# A minibinder against Parvimonas [ribosomal protein bS18]-alanine N-acetyltransferase

The target is [ribosomal protein bS18]-alanine N-acetyltransferase from Parvimonas.

Target sequence: MILYRYAENKDVFDILSLDNENFSNNFKEAFYLEYIKNQRVIVAEKEENVIGYVIFNQILDEAEIYKIVVLKELRKKQIAFKIIEFLLNELKKNNVKKIFLEVRKNNIPAINLYKKCGFINIREIVDYYNNPKENGIMMLKEVV

Starting binder: NIKEEVKELFRIFREFLQTGDEEKTRKSLRELKEKLSKEEVKELIELYKKNSPKSEYIIISYFSQ

Predicted structure:
Amino acid sequence: MILYRYAENKDVFDILSLDNENFSNNFKEAFYLEYIKNQRVIVAEKEENVIGYVIFNQILDEAEIYKIVVLKELRKKQIAFKIIEFLLNELKKNNVKKIFLEVRKNNIPAINLYKKCGFINIREIVDYYNNPKENGIMMLKEVV
Amino acid sequence: NIKEEVKELFRIFREFLQTGDEEKTRKSLRELKEKLSKEEVKELIELYKKNSPKSEYIIISYFSQ
């Protein structure tokens, strides 16, 4: 059974471990602890282990999803979709009207996931990403 | 009303977080600041701080110069 919840400080090392499996340039522990303190991180927990998370922020009636990570072996199991669903419900409760994200143009699986969650492409941003250099796609979900 | 400018500051920070492009970020902040009075800059800084984790305050230090 997978529990979806706000992250707590105890989750930080699992989050960093997930990052190391997936990215070479990761946020520092102190950055995650600040976002956890401000209820800006949601985790998926299975058998007391963090198997996925989202980090985001909200300012006034807008929010942005910064990063979604799921344990490599579990990526085809709709866990990312359920993390996003949990987040969308929370943001709606918090009076968010617009939710933004950016994604690498060539990350087709992520783009398809976001479309399934109701995001649409709104802008392509030239050379938005580095290492390698790649265009970004800005996507938007309007909360009704 | 500075609510739109607070959201613009948020957008500039999001872009900085993704790209690390300090020069573009400073240019964007300068352009935003040029639209505002000194009093509006103070109000914008306070409103941004009320809505953000402290780690996002680095953008304010670039903005204040």
């Amino acid at each position: 059974m997978i529990l979806y919840r706000y992250a707590e400080n105890k989750d930080v090392f699992d989050i960093l471990s997930l990052d190391n499996e997936n990215f070479s340039n990761n946020f520092k522990e102190a950055f995650y602890l600040e976002y956890i303190k401000n209820q800006r991180v949601i985790v998926a927990e299975k058998e007391e282990n963090v198997i996925g998370y989202v980090i985001f922020n909200q300012i006034l009636d807008e929010a942005e999803i910064y990063k979604i990570v799921v344990l490599k072996e579990l990526r085809k199991k709709q866990i990312a979709f359920k993390i996003i669903e949990f987040l969308l419900n929370e943001l709606k409760k918090n009076n968010v009207k617009k939710i933004f994200l950016e994604v690498r143009k060539n990350n087709i699986p992520a783009i398809n996931l976001y479309k399934k969650c109701g995001f649409i492409n709104i802008r392509e941003i030239v050379d938005y990403y580095n290492n390698p250099k790649e265009n970004g796609i800005m996507m938007l979900k309007e909360v009704v | 009303n500075i609510k739109e400018e607070v959201k613009e500051l948020f957008r500039i920070f999001r872009e900085f977080l993704q790209t690390g492009d300090e020069e573009k970020t400073r240019k964007s902040l300068r352009e935003l600041k040029e639209k505002l009075s000194k009093e509006e800059v103070k109000e914008l800084i306070e409103l941004y701080k009320k809505n953000s984790p402290k780690s996002e305050y680095i953008i304010i230090s670039y903005f204040s110069q």

All structures and binding outcomes here are computed, and none has been measured.

## The binder's helices

In terms of predicted binding, Val6→Asp + Gln18→Glu is a step backward from the starting design, our first incumbent. Both mutations add negative charge to binder helix 1, but neither design docks convincingly, so there are no contacts to explain the loss.

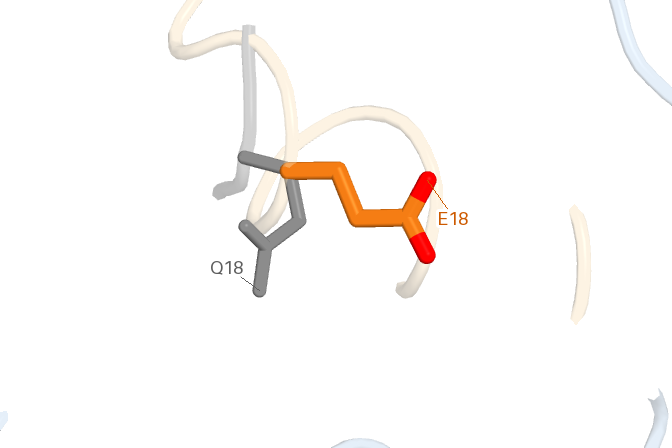
Gln18→Glu, with the old binder laid onto the new pose, the old side chain gray and the new one orange; target residues, blue in close-ups, are too distant to be drawn here. Dashes in these pictures mark polar contacts in a single prediction; the discussion ignores those that don't recur across predictions.

Variant Tyr48→Phe is predicted to lower affinity. It removes a hydroxyl from binder helix 3 while keeping the ring. With the pose still uncertain, we cannot say what that hydroxyl does.

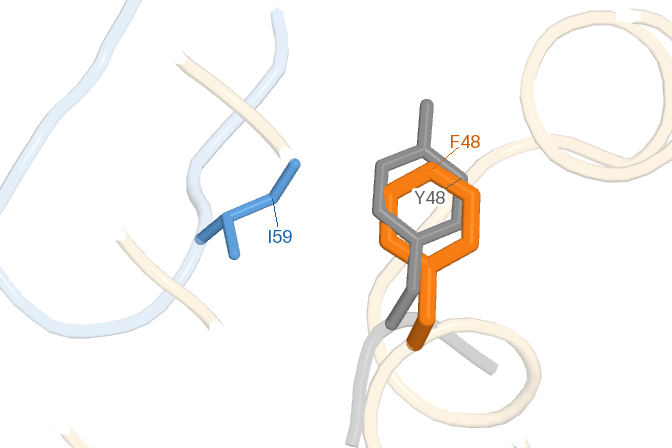
Tyr48→Phe beside target Ile59.

Modelling Lys7→Tyr against the target places it below the incumbent. A flexible, positive side chain on helix 1 becomes a neutral aromatic one, again without a reliable complex to interpret.

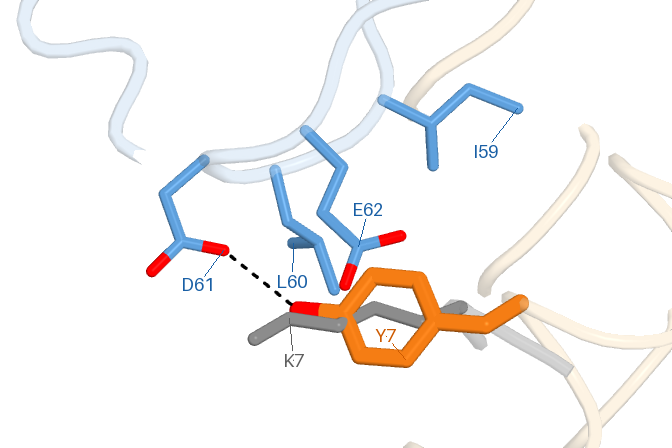
Lys7→Tyr with target Ile59, Leu60, Asp61 and Glu62.

If you make Glu56→Ser in this binder, predicted binding stays about where it is. Shortening and neutralizing this helix 4 side chain leaves the docking unresolved, and the starting design remains the incumbent.

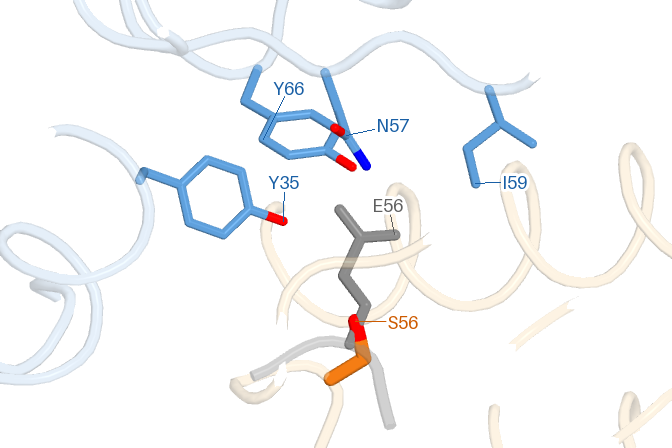
Glu56→Ser with target Tyr35, Asn57, Ile59 and Tyr66.

## Around the target's Glu34 helix and acidic strands

Next, Lys3→Glu + Pro53→Ile is predicted to bind far more strongly than the incumbent, and both mutations are carried forward. There is now a credible pose. Binder Glu3 rests against target Leu60, while Ile53, in the loop before binder helix 4, lies against target Glu34, Tyr35 and Asn38. A branched hydrocarbon plausibly suits this helical surface, and removing proline may free the loop, though the gain cannot be assigned to either mutation alone.

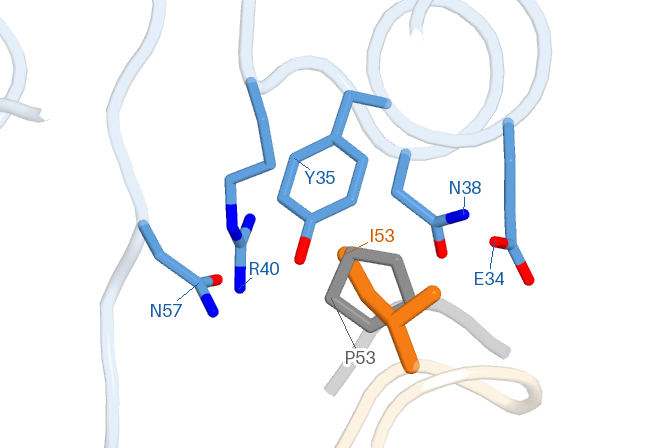
Pro53→Ile with target Glu34, Tyr35, Asn38, Arg40 and Asn57.

Taken alone, the Lys54→Arg variant is expected to bind less tightly than the new incumbent. The lysine only grazes target Glu34, whereas arginine packs against both Glu34 and Phe31. Elsewhere, binder Lys7 gains a salt bridge to target Glu62, but binder Val6, Phe10 and Gln18 lose their packing on target Ile59, Asn57 and Tyr129, respectively. The extra local contact may come at the price of shifting helix 1.

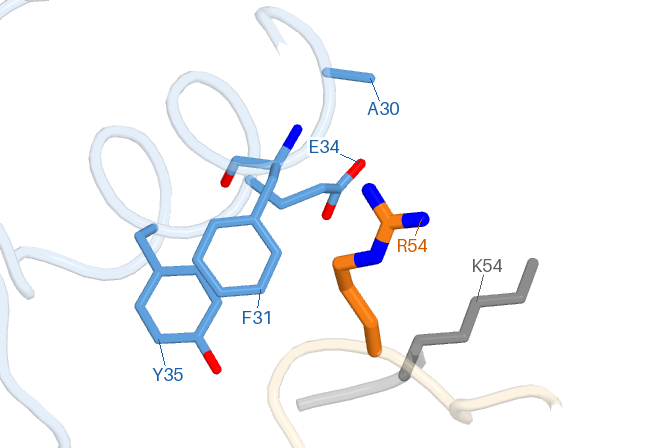
Lys54→Arg with target Ala30, Phe31, Glu34 and Tyr35.

For predicted binding, Glu3→Phe + Arg14→Glu is a large step backward. The binder no longer has a dependable pose. In the incumbent, Glu3 touches target Leu60, and Arg14 lies against target Tyr66 while forming salt bridges to Glu64 and Glu102. Placing a carboxylate between those glutamates is a likely cause, although the new phenylalanine may contribute.

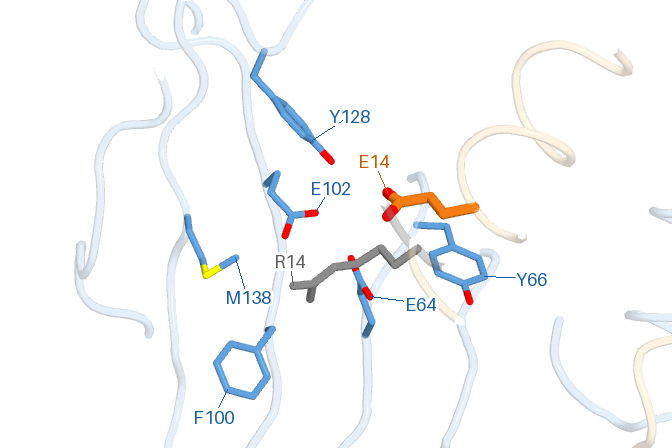
Arg14→Glu with target Glu64, Tyr66, Phe100 and Glu102.

Variant Arg11→Asn + Ser55→Arg is computed to lower affinity sharply, and it too fails to settle on the target. It gives up binder Arg11's salt bridge to target Glu62, along with the hydrogen bonds that Ser55 makes to target Glu34 through both backbone and side chain. Arginine complements Glu34 in charge but may be too bulky to stand in for serine. The two effects are not separated.

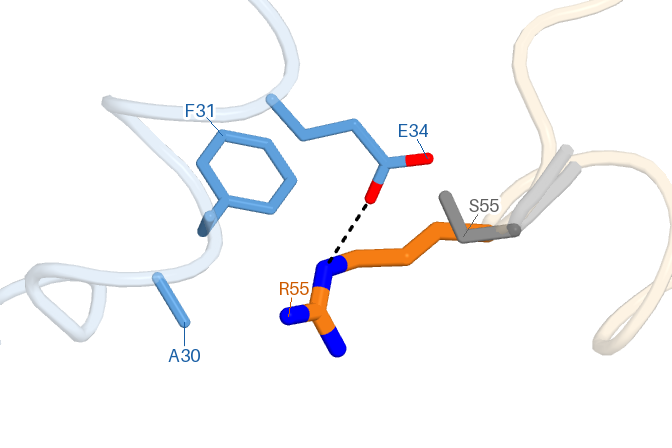
Ser55→Arg with target Ala30, Phe31 and Glu34.

The calculation places Phe10→Leu + Glu56→Asp below the incumbent. Leucine keeps the phenylalanine's contacts with target Asn57 and Ile59 and trades Gln58 for Glu64. Aspartate, like glutamate, hydrogen-bonds to target Tyr35 and Asn57, but neighbouring binder Ser55 loses its bonds to target Glu34. Perhaps the shorter acid keeps its partners only by pulling the start of helix 4 out of place.

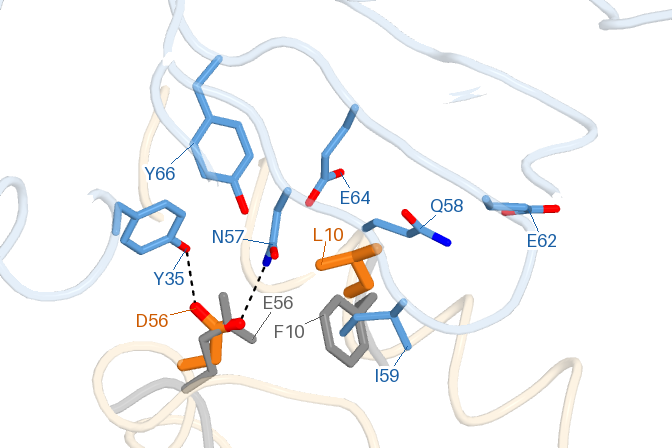
Phe10→Leu + Glu56→Asp with target Tyr35, Asn57, Gln58, Ile59 and Glu64.

## Around the target's Tyr128 loop

If you make Gln18→Asn, predicted binding goes up, and this variant becomes the incumbent. Glutamine lies against target Tyr128 and Tyr129; asparagine stays on Tyr128 and hydrogen-bonds to both it and target Glu102. Being a methylene shorter seems to position the amide better. Binder Phe13 also gains contact with target Tyr66, and the improvement comes despite Arg14 losing its salt bridge to target Glu102.

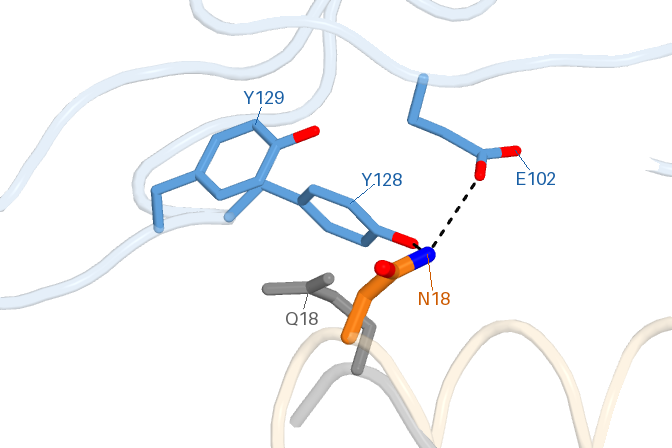
Gln18→Asn with target Glu102, Tyr128 and Tyr129.

With Phe10→Ala + Lys24→Arg, the binder is modelled as binding more strongly than the incumbent, and both mutations are kept. Phe10 spreads across target residues including Asn57, Ile59, Glu62, Glu64 and Tyr66, while alanine only brushes Ile59 and Glu64. On binder helix 2, Lys24 has no lasting partner, but arginine hydrogen-bonds to the backbone of target Val126 and Asp127. That new attachment may outweigh the lost packing, or removing the ring may help helix 1 settle; the pair does not tell us which.

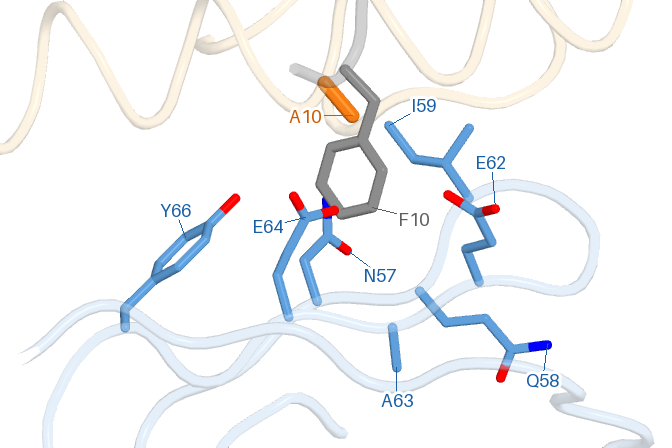
Phe10→Ala with target Asn57, Ile59, Glu62, Glu64 and Tyr66.

Taken together, Glu15→Gly + Ser55→Pro is expected to bind less tightly than the incumbent. Glycine gives up most of the glutamate's contact with target Tyr128 and may loosen helix 1. Proline nestles against target Phe31, Glu34 and Tyr35, but has neither the hydroxyl nor the backbone NH that let serine donate hydrogen bonds to Glu34. Either change could account for the loss.

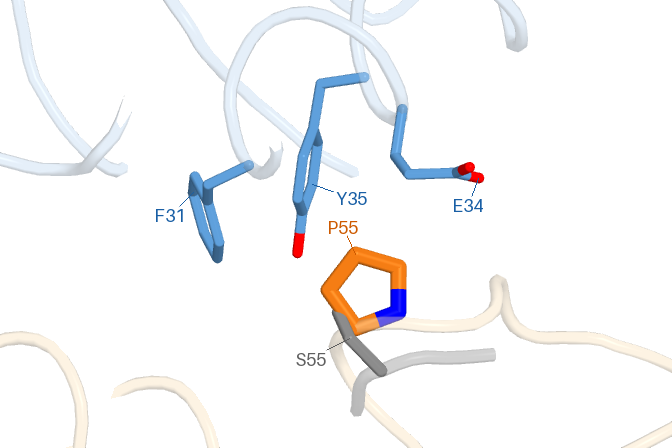
Ser55→Pro with target Phe31, Glu34 and Tyr35.

## The binder's arginines and the loop before helix 4

In predicted binding, Arg11→Ala + Arg14→Lys is a step down from the incumbent. Alanine relieves a close approach of like charges with target Arg123, but loses Arg11's packing on target Met138. Lys14 keeps the arginine's contacts with target Glu64, Tyr66 and Glu102, even adding a salt bridge to Glu64. Favourable charges are apparently not enough. The cost may lie at Met138 or in the target's loop, where binder Asn18 leaves Tyr129 and binder Arg24 releases Asp127.

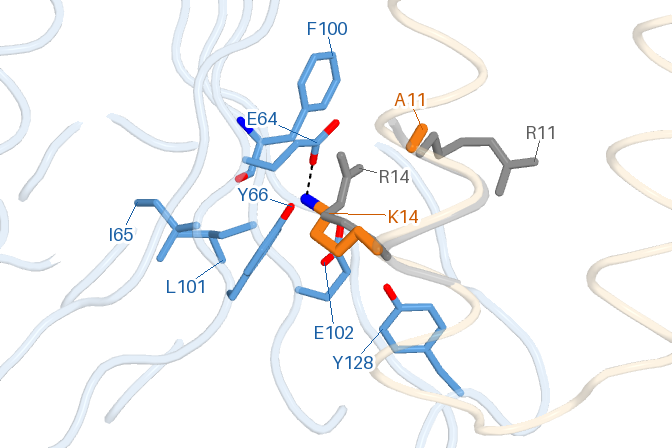
Arg11→Ala + Arg14→Lys with target Glu64, Tyr66, Phe100, Glu102 and Tyr128.

Variant Asn18→Gln + Ile53→Pro is predicted to reduce affinity greatly. Both mutations restore starting residues. Glutamine trades the hydrogen bond to target Tyr128 for one to the Tyr66 backbone, while proline retains target Tyr35 and Asn38 but loses Glu34. Glutamine has already fared worse than asparagine in a direct comparison, and the larger drop here suggests that proline adds its own cost.

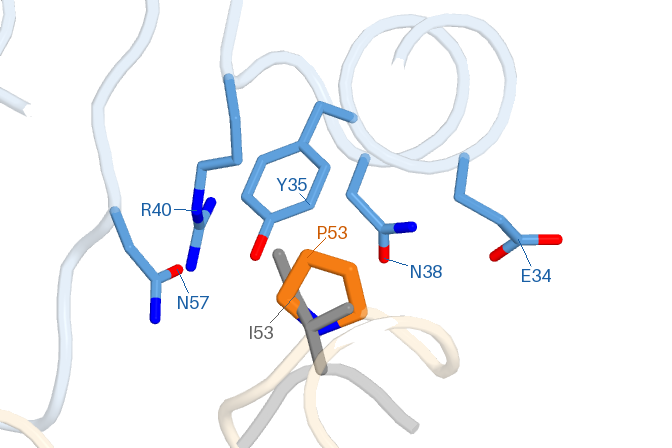
Ile53→Pro with target Glu34, Tyr35, Asn38, Arg40 and Asn57.

Modelling puts Arg24→Pro far below the incumbent. The hydrogen bonds to the backbone of target Val126 and Asp127 disappear, and proline finds no stable contact in their place. Binder Thr19 also loses its backbone hydrogen bond to target Asn130. Besides removing the guanidinium group, proline may distort helix 2.

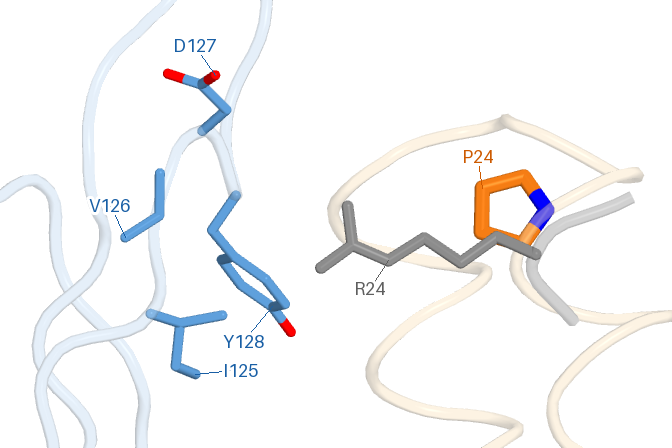
Arg24→Pro with target Ile125, Val126, Asp127 and Tyr128.

If you make Arg24→Asn, predicted binding goes down. Asparagine also lets go of target Val126 and Asp127, presumably because it is too short, but binder Thr19 keeps its bond, which may explain the milder loss than with proline. Since lysine makes no steady contact here either, the position seems to need both arginine's reach and its array of hydrogen-bond donors.

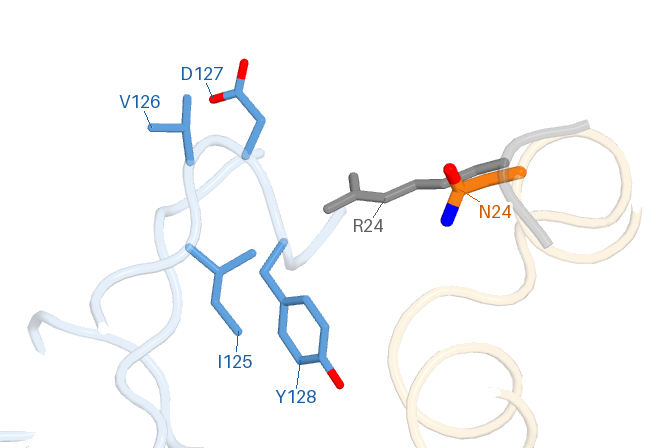
Arg24→Asn with target Ile125, Val126, Asp127 and Tyr128.

With Arg14→Tyr + Ile53→Leu, the binder is computed to bind more weakly than the incumbent. Tyrosine still covers target Glu64, Tyr66 and Glu102 and hydrogen-bonds to the Tyr66 backbone, but it cannot replace the salt bridge to Glu102. Binder Phe13 also comes off target Tyr66. Leucine meets the same target residues as isoleucine, so the contacts point toward position 14, without excluding an effect of side-chain shape at 53.

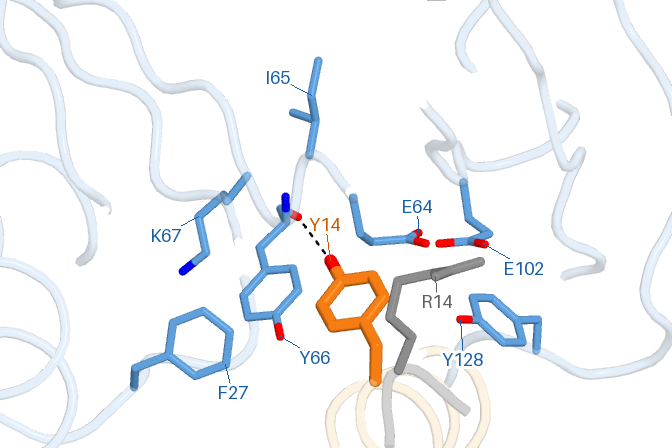
Arg14→Tyr with target Phe27, Glu64, Tyr66, Glu102 and Tyr128.

Taken alone, the Ile53→His variant is expected to bind far less tightly than the incumbent. Histidine keeps the contacts with target Glu34, Tyr35 and Asn38 and adds a hydrogen bond to Asn57. However, binder Glu56 loses its packing on target Tyr35 and its hydrogen bond to Tyr66, and binder Arg11 leaves target Met138. The polar ring probably fits this site poorly and unsettles the interface around it.

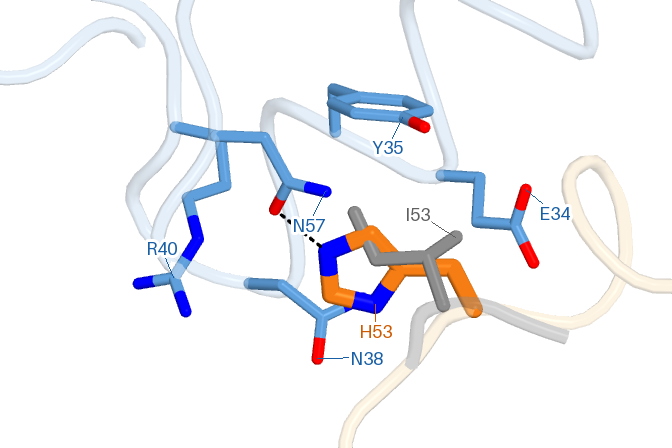
Ile53→His with target Glu34, Tyr35, Asn38, Arg40 and Asn57.

## The whole interface

The best design overall carries Lys3→Glu + Phe10→Ala + Gln18→Asn + Lys24→Arg + Pro53→Ile. It has a confidently modelled interface and is predicted to bind far better than the start.

Final binder: NIEEEVKELARIFREFLNTGDEERTRKSLRELKEKLSKEEVKELIELYKKNSIKSEYIIISYFSQ

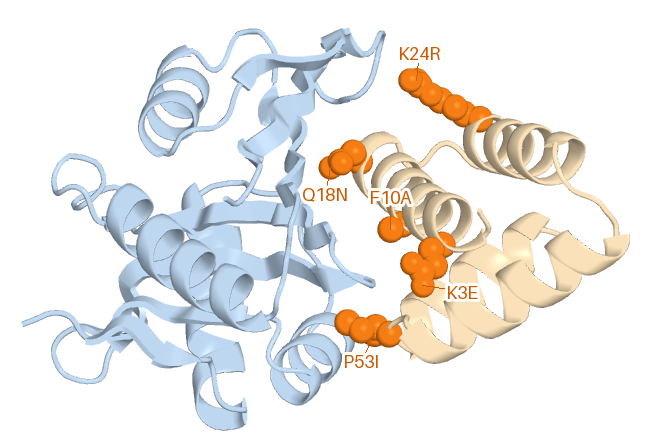
The final complex, with the target pale blue, the binder pale orange and the side chains that differ from the start as orange spheres.

At the target's Glu34 helix, the predictions favor a branched hydrophobic side chain at binder position 53, with isoleucine clearly ahead of histidine. Beside it, they favor keeping the small donor Ser55 for target Glu34 and the long acid Glu56 for target Tyr35, Asn57 and Tyr66, although that evidence comes from paired mutations.

Over the target's acidic strands, they favor a positive residue at binder position 14, preferably arginine, again judging from paired mutations. Binder Phe13 and Leu17, neither of them varied, add hydrophobic packing on target Tyr66, while binder Glu3, Val6, Lys7 and Asn51 gather around target Leu60. Position 10 can be small, at least alongside Arg24.

At the target's Tyr128 loop, the predictions favor well-placed hydrogen bonds: the short amide of binder Asn18 for Tyr128, and binder Arg24 for the backbone of Val126 and Asp127. They argue against arginine at binder position 54 and proline or asparagine at 24, and, less directly, against an acid at 14, proline at 53 or 55, and a bulky residue at 55. They also caution against adding a local contact when it displaces established ones elsewhere.